Substitutions in a nanobody designed against a YtzH-like family protein

The target is a YtzH-like family protein, or possibly one domain of it: MGLNRQHQLQLIKDILTDHQLDCCGTVAEYEQVGRVIQLMLAKEDLDADIRQLLTDIYDYSQKGTSVHSIDAHIEAHQSHLSEWVENIPLS

The starting binder is this nanobody, numbered sequentially rather than by an antibody scheme: EVQLVESGGGLVQPGRSLTLSCAASGFIDSIDVMGWYRQAPGKQRELVAAIVSGETDYADSVKGRFTISRDNAKNSIYLQMNSLRPEDTALYYCAALRVRTNRFYWGQGTQVTVSS

This is the structural model for those sequences.
């Protein structure tokens, strides 16, 4: 289970980093992040801070699937993206 | 409130199969994830399998032997358990997670016992 968790966190971090740096994204990327987070949150043993971090990223990603402009959504969240990417707990 | 009712547990010999079922009812709008969990005596409850929008995740100990599936029309999930082993003996719970409130809803559990 540890390898799956780190792989899931790395996937989330990679997608958000690409949004932050390139200011581009797709609905499919938002959907993928959302699904991975939902699966991670099914585990009871996540620390409360990690659960909150993932929940905040989930809200951002779900909104991203229905916004008029993904570029504007990413731009509006630049400071959040920076904070989330920094705080994803990869070892 | 969300109500979850599990069924399909029982006593089986090693190597045999069982299918667990879980029916969800009540206020089930915006349930994000459903899954199967198990708790053996003296151990912590662990996630066995989870499903969201057709994507699945499994505990390493059951990968390749167990399959989770969902029937949206019946608001039900299933766990097909093949090649059962004595270490699979546990009380199996169905659960649903609403991510935005970080709230789990649990069934009462169904016992699976794998013994010669």
């Amino acid at each position: 289970m540890g390898l799956n968790r780190q792989h899931q966190l790395q996937l989330i971090k990679d997608i958000l980093t690409d949004h932050q740096l390139d200011c581009c994204g797709t609905v499919a990327e938002y959907e993928q992040v959302g699904r991975v987070i939902q699966l991670m949150l099914a585990k009871e043993d996540l620390d409360a801070d990690i659960r909150q971090l993932l929940t905040d990223i989930y809200d951002y990603s779900q909104k991203g699937t229905s916004v008029h402009s993904i570029d504007a959504h990413i731009e509006a969240h630049q400071s959040h993206l920076s904070e989330w990417v920094e705080n994803i707990p990869l070892s | 409130e969300v109500q979850l009712v599990e069924s399909g547990g029982g006593l089986v010999q090693p190597g045999r199969s069982l299918t667990l079922s879980c029916a969800a009812s009540g206020f089930i709008d915006s349930i994000d994830v459903m899954g199967w969990y198990r708790q053996a005596p003296g151990k912590q409850r662990e996630l066995v399998a989870a499903i969201v929008s057709g994507e699945t995740d499994y505990a390493d100990s059951v990968k390749g032997r167990f399959t989770i599936s969902r029937d949206n029309a019946k608001n039900s999930i299933y766990l097909q358990m093949n090649s059962l082993r004595p270490e699979d003996t546990a009380l199996y719970y169905c659960a649903a997670l609403r991510v935005r409130t970080n709230r789990f809803y649990w069934g009462q559990g169904t016992q699976v016992t794998v013994s010669s």

Every structure here is predicted, and every binding outcome is computed from those predictions rather than measured.

Round 1. Asn102, in the binder's CDR3 loop, lies against the target's Arg51 and hydrogen-bonds to it. What does N102G do? The substitution is disfavored by the calculation, so the starting design remains the incumbent. Gly102 has no stable contact with the target, and binder Asp32 loses its backbone hydrogen bond to target Gln38. Removing the amide probably costs the loop a useful attachment.

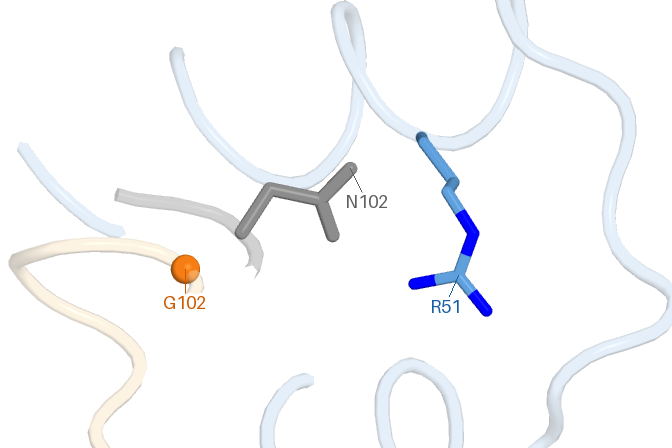
N102G is shown near target Arg51, with the old side chain in gray, the new residue in orange and the target in blue. These views use one predicted model apiece and draw its polar contacts as dashes; the text goes by what most predictions agree on, which may be fewer bonds.

Round 2. In CDR2, binder Glu55 rests on the target's Arg35 and forms a salt bridge with it. How does E55Y fare? The calculation has no real preference, and the incumbent stays. Tyr55 still rests on that arginine, but the salt bridge is gone, as is the backbone bond from binder Asp32 to target Gln38. The charge pair appears to be dispensable.

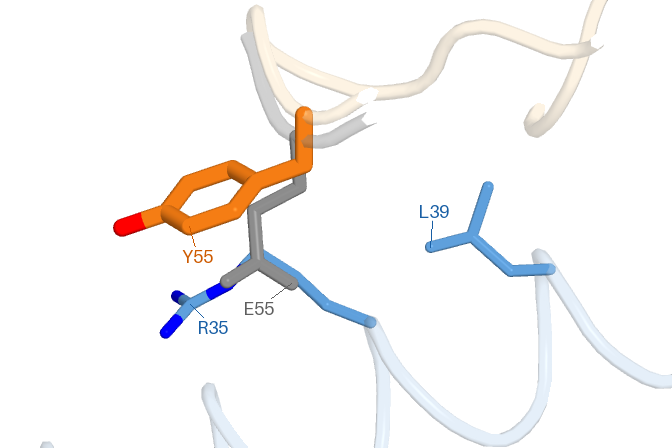
E55Y is shown beside target Arg35 and Leu39.

Round 3. What if N102E puts an acid in place of the binder amide that touches and hydrogen-bonds to target Arg51? The calculation disfavors it, and Asn102 is retained. A glutamate might be expected to pair with the arginine, but this complex cannot be modelled with confidence, so there are no reliable contacts to explain the result.

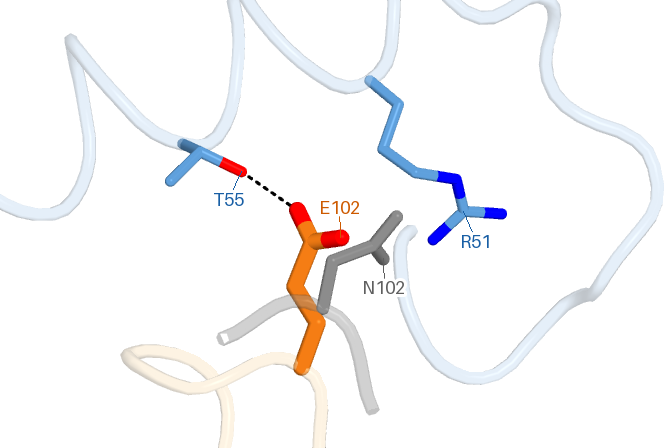
N102E is shown with target Arg51 and Thr55.

Round 4. E55G removes the binder side chain that leans on target Arg35 and pairs with its charge. What follows? This design is favored by the calculation and becomes the incumbent. Gly55 makes no lasting contact itself, but binder Ser53 gains backbone and side-chain hydrogen bonds to target Gln38. Binder Asp32 gives up its bonds to that glutamine and settles against target Tyr58. Glycine's small size or flexibility may let CDR2 sit better on the target helix.

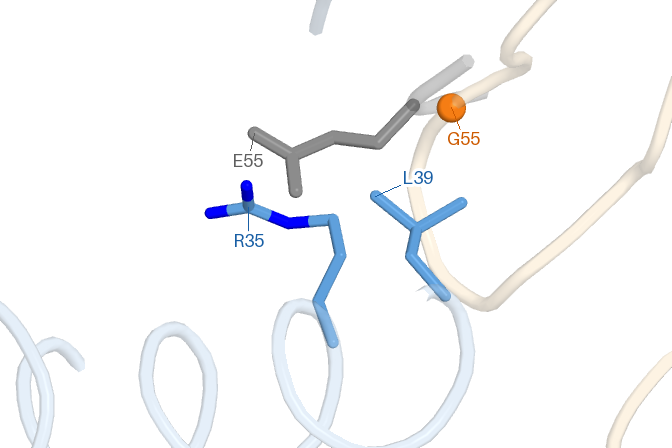
E55G is shown beside target Arg35 and Leu39.

Round 5. Binder Arg100, in CDR3, only grazes the target's Thr55, Asp59 and Gln62. Does R100G change the prediction? It comes out about level with the incumbent and is not carried forward. Gly100 keeps just a faint contact with target Thr55, which suggests that the long, charged side chain contributes little here.

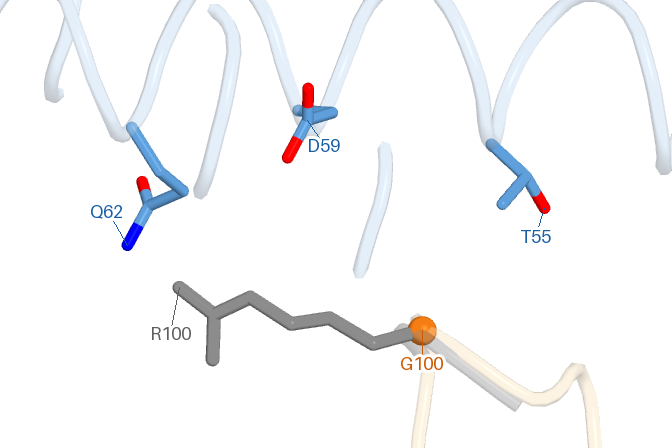
R100G is shown with target Thr55, Asp59 and Gln62.

Round 6. Next door, binder Val99 sits against the target's Leu41 and Tyr58. What comes of adding a carbon with V99I? The calculation favors the substitution, making E55G+V99I the incumbent. Ile99 keeps the valine's partners and also reaches target Gln38 and Thr55. It likely fills this patch of helical surface more fully while preserving the branch near the backbone.

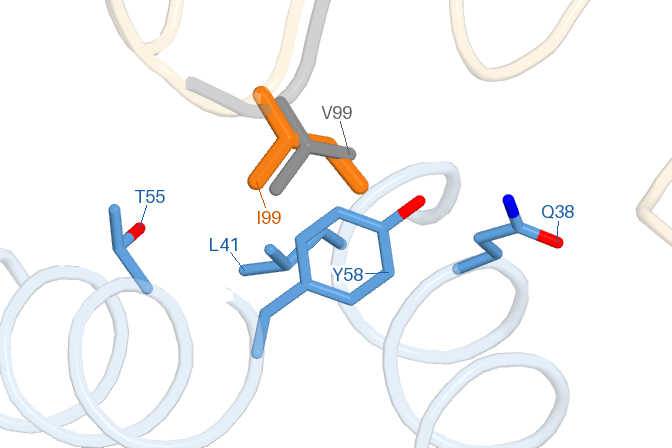
V99I is shown among target Gln38, Leu41, Thr55 and Tyr58.

Round 7. Binder Ser53, in CDR2, now makes backbone and side-chain hydrogen bonds to target Gln38. How does S53R compare? It is disfavored, and the serine stays. Arg53 keeps the backbone bond, lies along target Arg35 and hydrogen-bonds to target Gln62, but the side-chain bond to Gln38 is lost. Placing a bulky positive residue beside another arginine may cost more than the new contacts return.

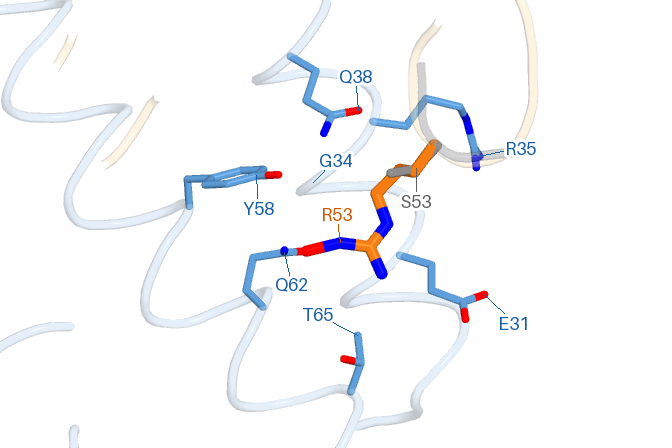
S53R is shown with nearby target residues, including Arg35, Gln38 and Gln62.

Round 8. In the incumbent, the binder's CDR2 residue Asp57 touches target Leu39. What is the effect of D57P? The calculation is indifferent, so the incumbent stands. Pro57 contacts target Met1 as well as Leu39, while binder Val52 loses touch with that leucine. The gain and loss may offset each other, and the acid seems unnecessary.

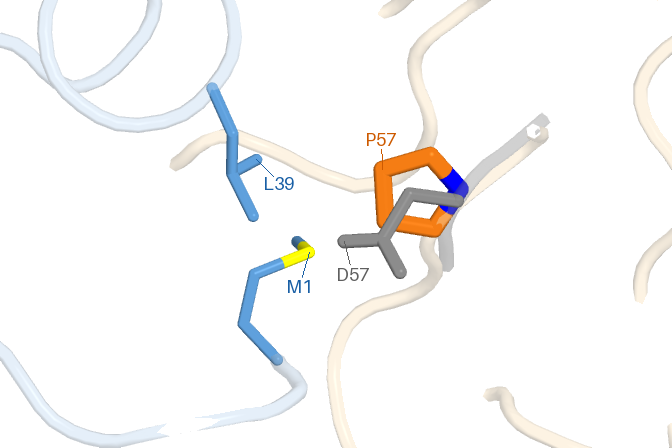
D57P is shown near target Met1 and Leu39.

Round 9. Binder Val52, also in CDR2, nestles against the target's Gln38 and Leu39. What happens when V52L lengthens it? Neither version is clearly favored, and the valine is kept. Leu52 contacts target Gln38 but no longer Leu39. The site apparently tolerates a somewhat larger aliphatic side chain without making use of it.

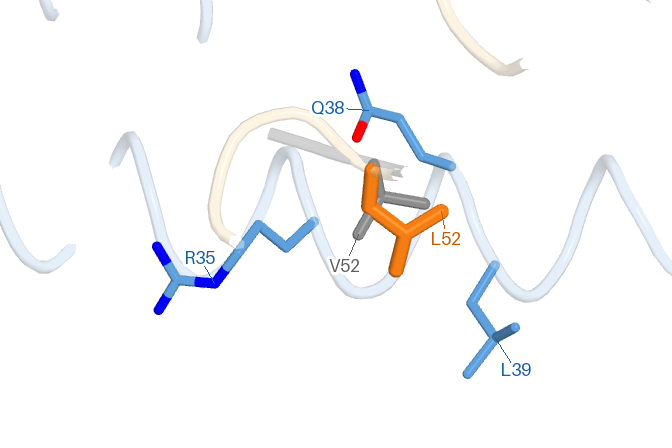
V52L is shown with target Arg35, Gln38 and Leu39.

Round 10. Binder Asn102 still hydrogen-bonds to target Arg51. How does N102Q, which sets the same amide on a longer stalk, turn out? Favored by the calculation, it joins the incumbent, now E55G+V99I+N102Q. Gln102 bonds to target Gln52 instead. The extra reach plausibly gives the amide a better-placed partner on the same helix.

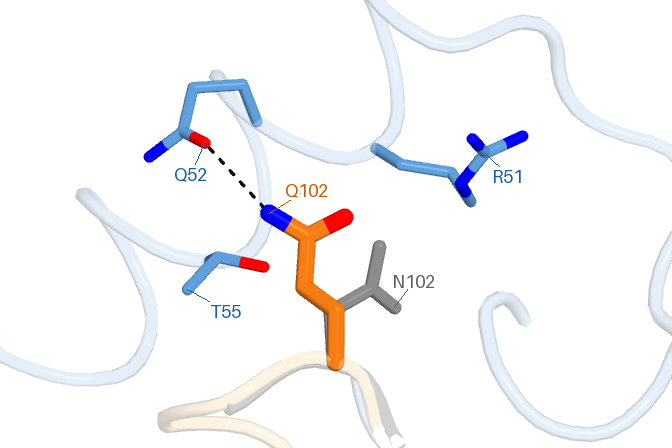
N102Q is shown beside target Arg51, Gln52 and Thr55.

Round 11. What does S53N do to the binder's CDR2, where serine holds target Gln38 through backbone and side-chain hydrogen bonds? The computed result is essentially unchanged, and Ser53 remains. Asn53 keeps only the backbone bond. The side-chain bond therefore seems optional, which points to bulk or charge as arginine's problem in round 7.

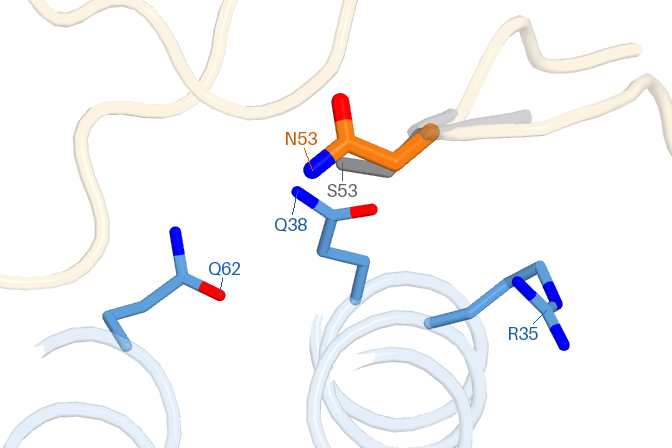
S53N is shown with target Arg35, Gln38 and Gln62.

Round 12. D57Y puts an aromatic ring where binder Asp57 meets target Leu39. Where does that leave the design? It roughly ties with the incumbent and is not adopted. Tyr57 lies against target Leu39 and Lys43, and binder Arg100 gains a salt bridge to target Asp59. These additions bring no computed advantage. With aspartate, proline and tyrosine faring alike, position 57 looks permissive.

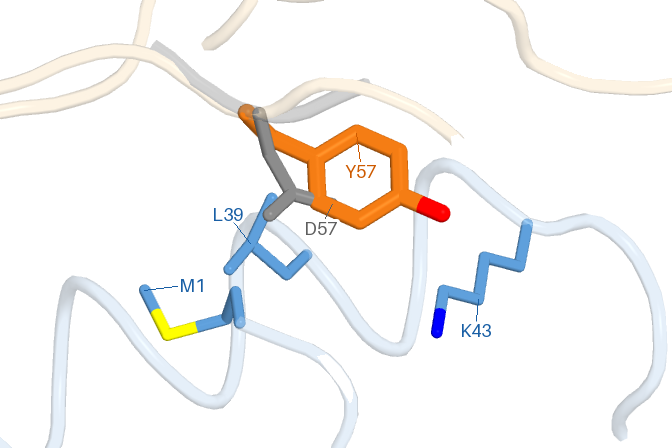
D57Y is shown near target Met1, Leu39 and Lys43.

Round 13. How does the calculation treat V52Y, which places a ring where the binder's valine touches target Gln38 and Leu39? It strongly disfavors the change, and Val52 stays. Tyr52 contacts target Arg35 and Gln38, and binder Ser53 loses its hydrogen bonds to that glutamine. Since leucine gives up target Leu39 without penalty, the likelier cause is that the ring pushes CDR2 out of position.

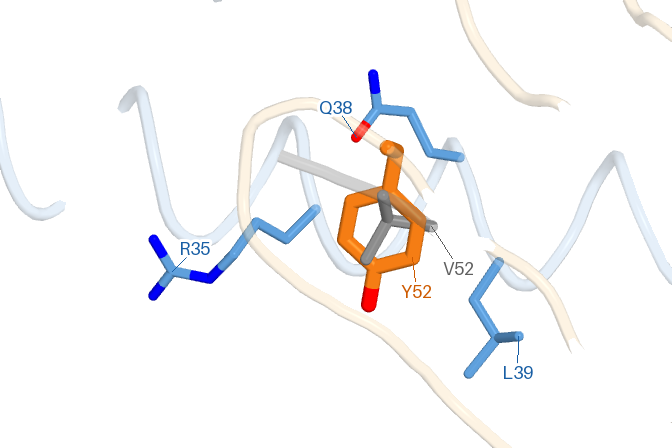
V52Y is shown with target Arg35, Gln38 and Leu39.

Round 14. Binder Ile99 fits against the target's Gln38, Leu41, Thr55 and Tyr58. What results from the unbranched side chain of I99M? Methionine is disfavored, leaving the incumbent in place. Met99 retains only Gln38 and Tyr58 of those partners. Binder Asp32 loses its contacts with target Tyr58 and its backbone bond to target Gln38, which the incumbent has by now regained. New hydrogen bonds, from the binder's Ile31 backbone to target Gln38 and from binder Gln102 to target Arg51, apparently cannot make up for the poorer fit.

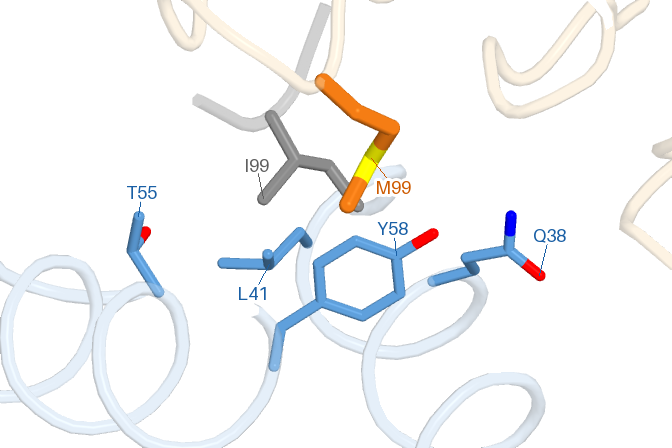
I99M is shown among target Gln38, Leu41, Thr55 and Tyr58.

Round 15. Leu97, in the binder's CDR3, presses against target Leu41. What if L97Q makes it polar at a similar size? The design is heavily disfavored by the calculation and is set aside. Gln97 still touches target Leu41, but binder Phe104 loses contact with target Ala42 and Glu44. An amide is probably a poor partner for the target's leucine, and Leu97 may also help hold the phenylalanine in place.

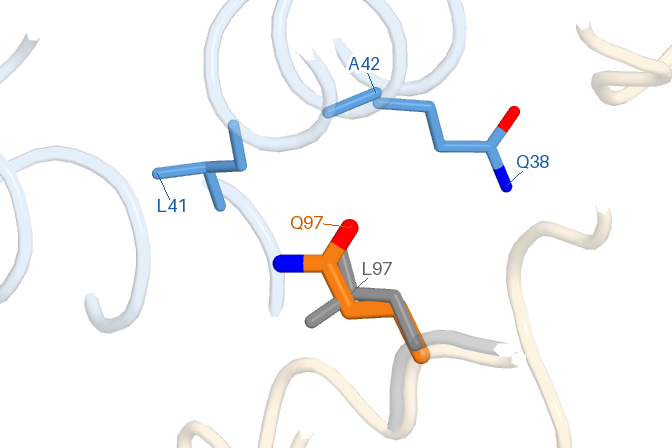
L97Q is shown with target Gln38, Leu41 and Ala42.

Round 16. In CDR1, binder Val33 rests on target Gln38. What does the extra carbon of V33I bring? The calculation disfavors it by a wide margin, so the valine remains. Ile33 touches target Ala42 as well as Gln38, and no contact is lost. The contacts do not explain the result, though the space may be too tight for a larger residue.

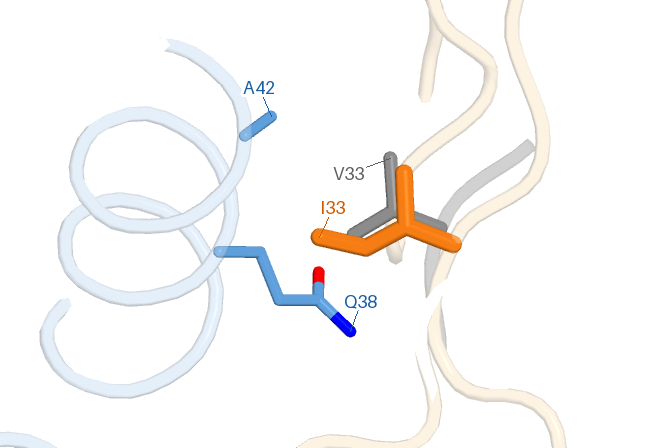
V33I is shown beside target Gln38 and Ala42.

Round 17. I99H sets a polar ring where the binder's isoleucine meets target Gln38, Leu41, Thr55 and Tyr58. Which residue does the calculation prefer? Histidine is disfavored, and Ile99 is kept. His99 holds on to target Thr55 and Tyr58 and hydrogen-bonds to Asp59, but leaves Gln38 and Leu41. Binder Ile31 replaces Asp32 in the backbone bond to target Gln38 and against Tyr58, the Asp32 hydrogen bond to that tyrosine disappears, and binder Leu47 reaches target Lys43. As with methionine, leaving the target's leucine and disturbing CDR1 probably outweigh the gains.

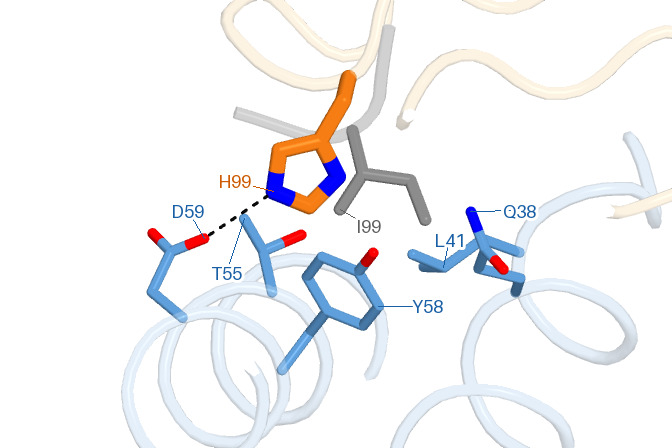
I99H is shown among target Gln38, Leu41, Thr55, Tyr58 and Asp59.

Round 18. Binder Gln102 hydrogen-bonds to target Gln52. What happens when Q102A trims it to a methyl group? The shorter residue is disfavored by the calculation, and the incumbent holds. Ala102 finds no consistent partner on the target. Together with the glycine and glutamate results, this suggests that the position needs a neutral side chain able to form a hydrogen bond.

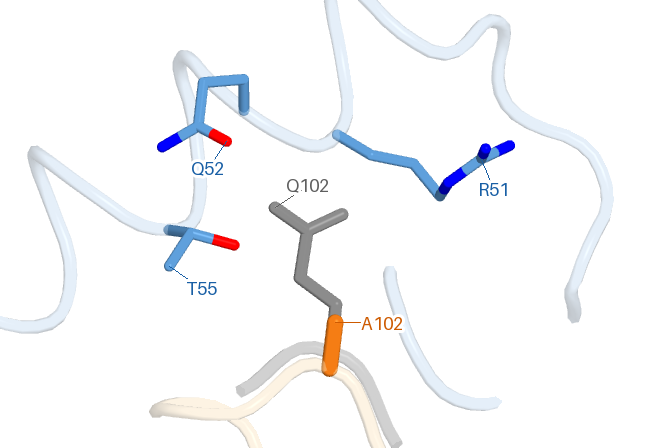
Q102A is shown with target Arg51, Gln52 and Thr55.

The best design overall carries E55G+V99I+N102Q. It is strongly favored over the start, and its interface is predicted with confidence.

Its sequence is: EVQLVESGGGLVQPGRSLTLSCAASGFIDSIDVMGWYRQAPGKQRELVAAIVSGGTDYADSVKGRFTISRDNAKNSIYLQMNSLRPEDTALYYCAALRIRTQRFYWGQGTQVTVSS

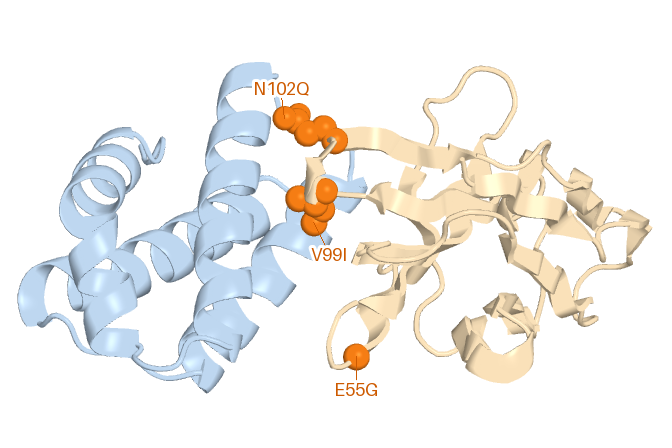
The final complex is shown with the target in pale blue, the binder in pale orange and the side chains that differ from the start as orange spheres.

Against this target, the predictions favor a binder that fits closely around the helix bearing Gln38, Leu39, Leu41 and Ala42 and extends to Gln52, Thr55 and Tyr58. Aliphatic residues of particular sizes carry that fit on the binder: valine at 33, valine or leucine at 52, leucine at 97 and isoleucine at 99.

Around them, the favored design has backbone hydrogen bonds from binder Asp32 and Ser53 to target Gln38, with Asp32 also engaging target Tyr58. The predictions prefer a small polar residue at binder position 53, glycine at 55 and glutamine at 102, while 57 and 100 tolerate the changes tried. Binder Tyr37, Arg45, Leu47, Phe104 and Trp106 cover target Ala42 and Glu44 in the model, but no round tests them.

What the predictions discourage in the binder is extra bulk at 33, tyrosine at 52 and a polar residue at 97 above all, followed by arginine at 53, methionine or histidine at 99, and a tiny or acidic residue at 102. A new contact is not enough on its own, and the calculation tends to favor side chains that fit without dislodging their neighbors.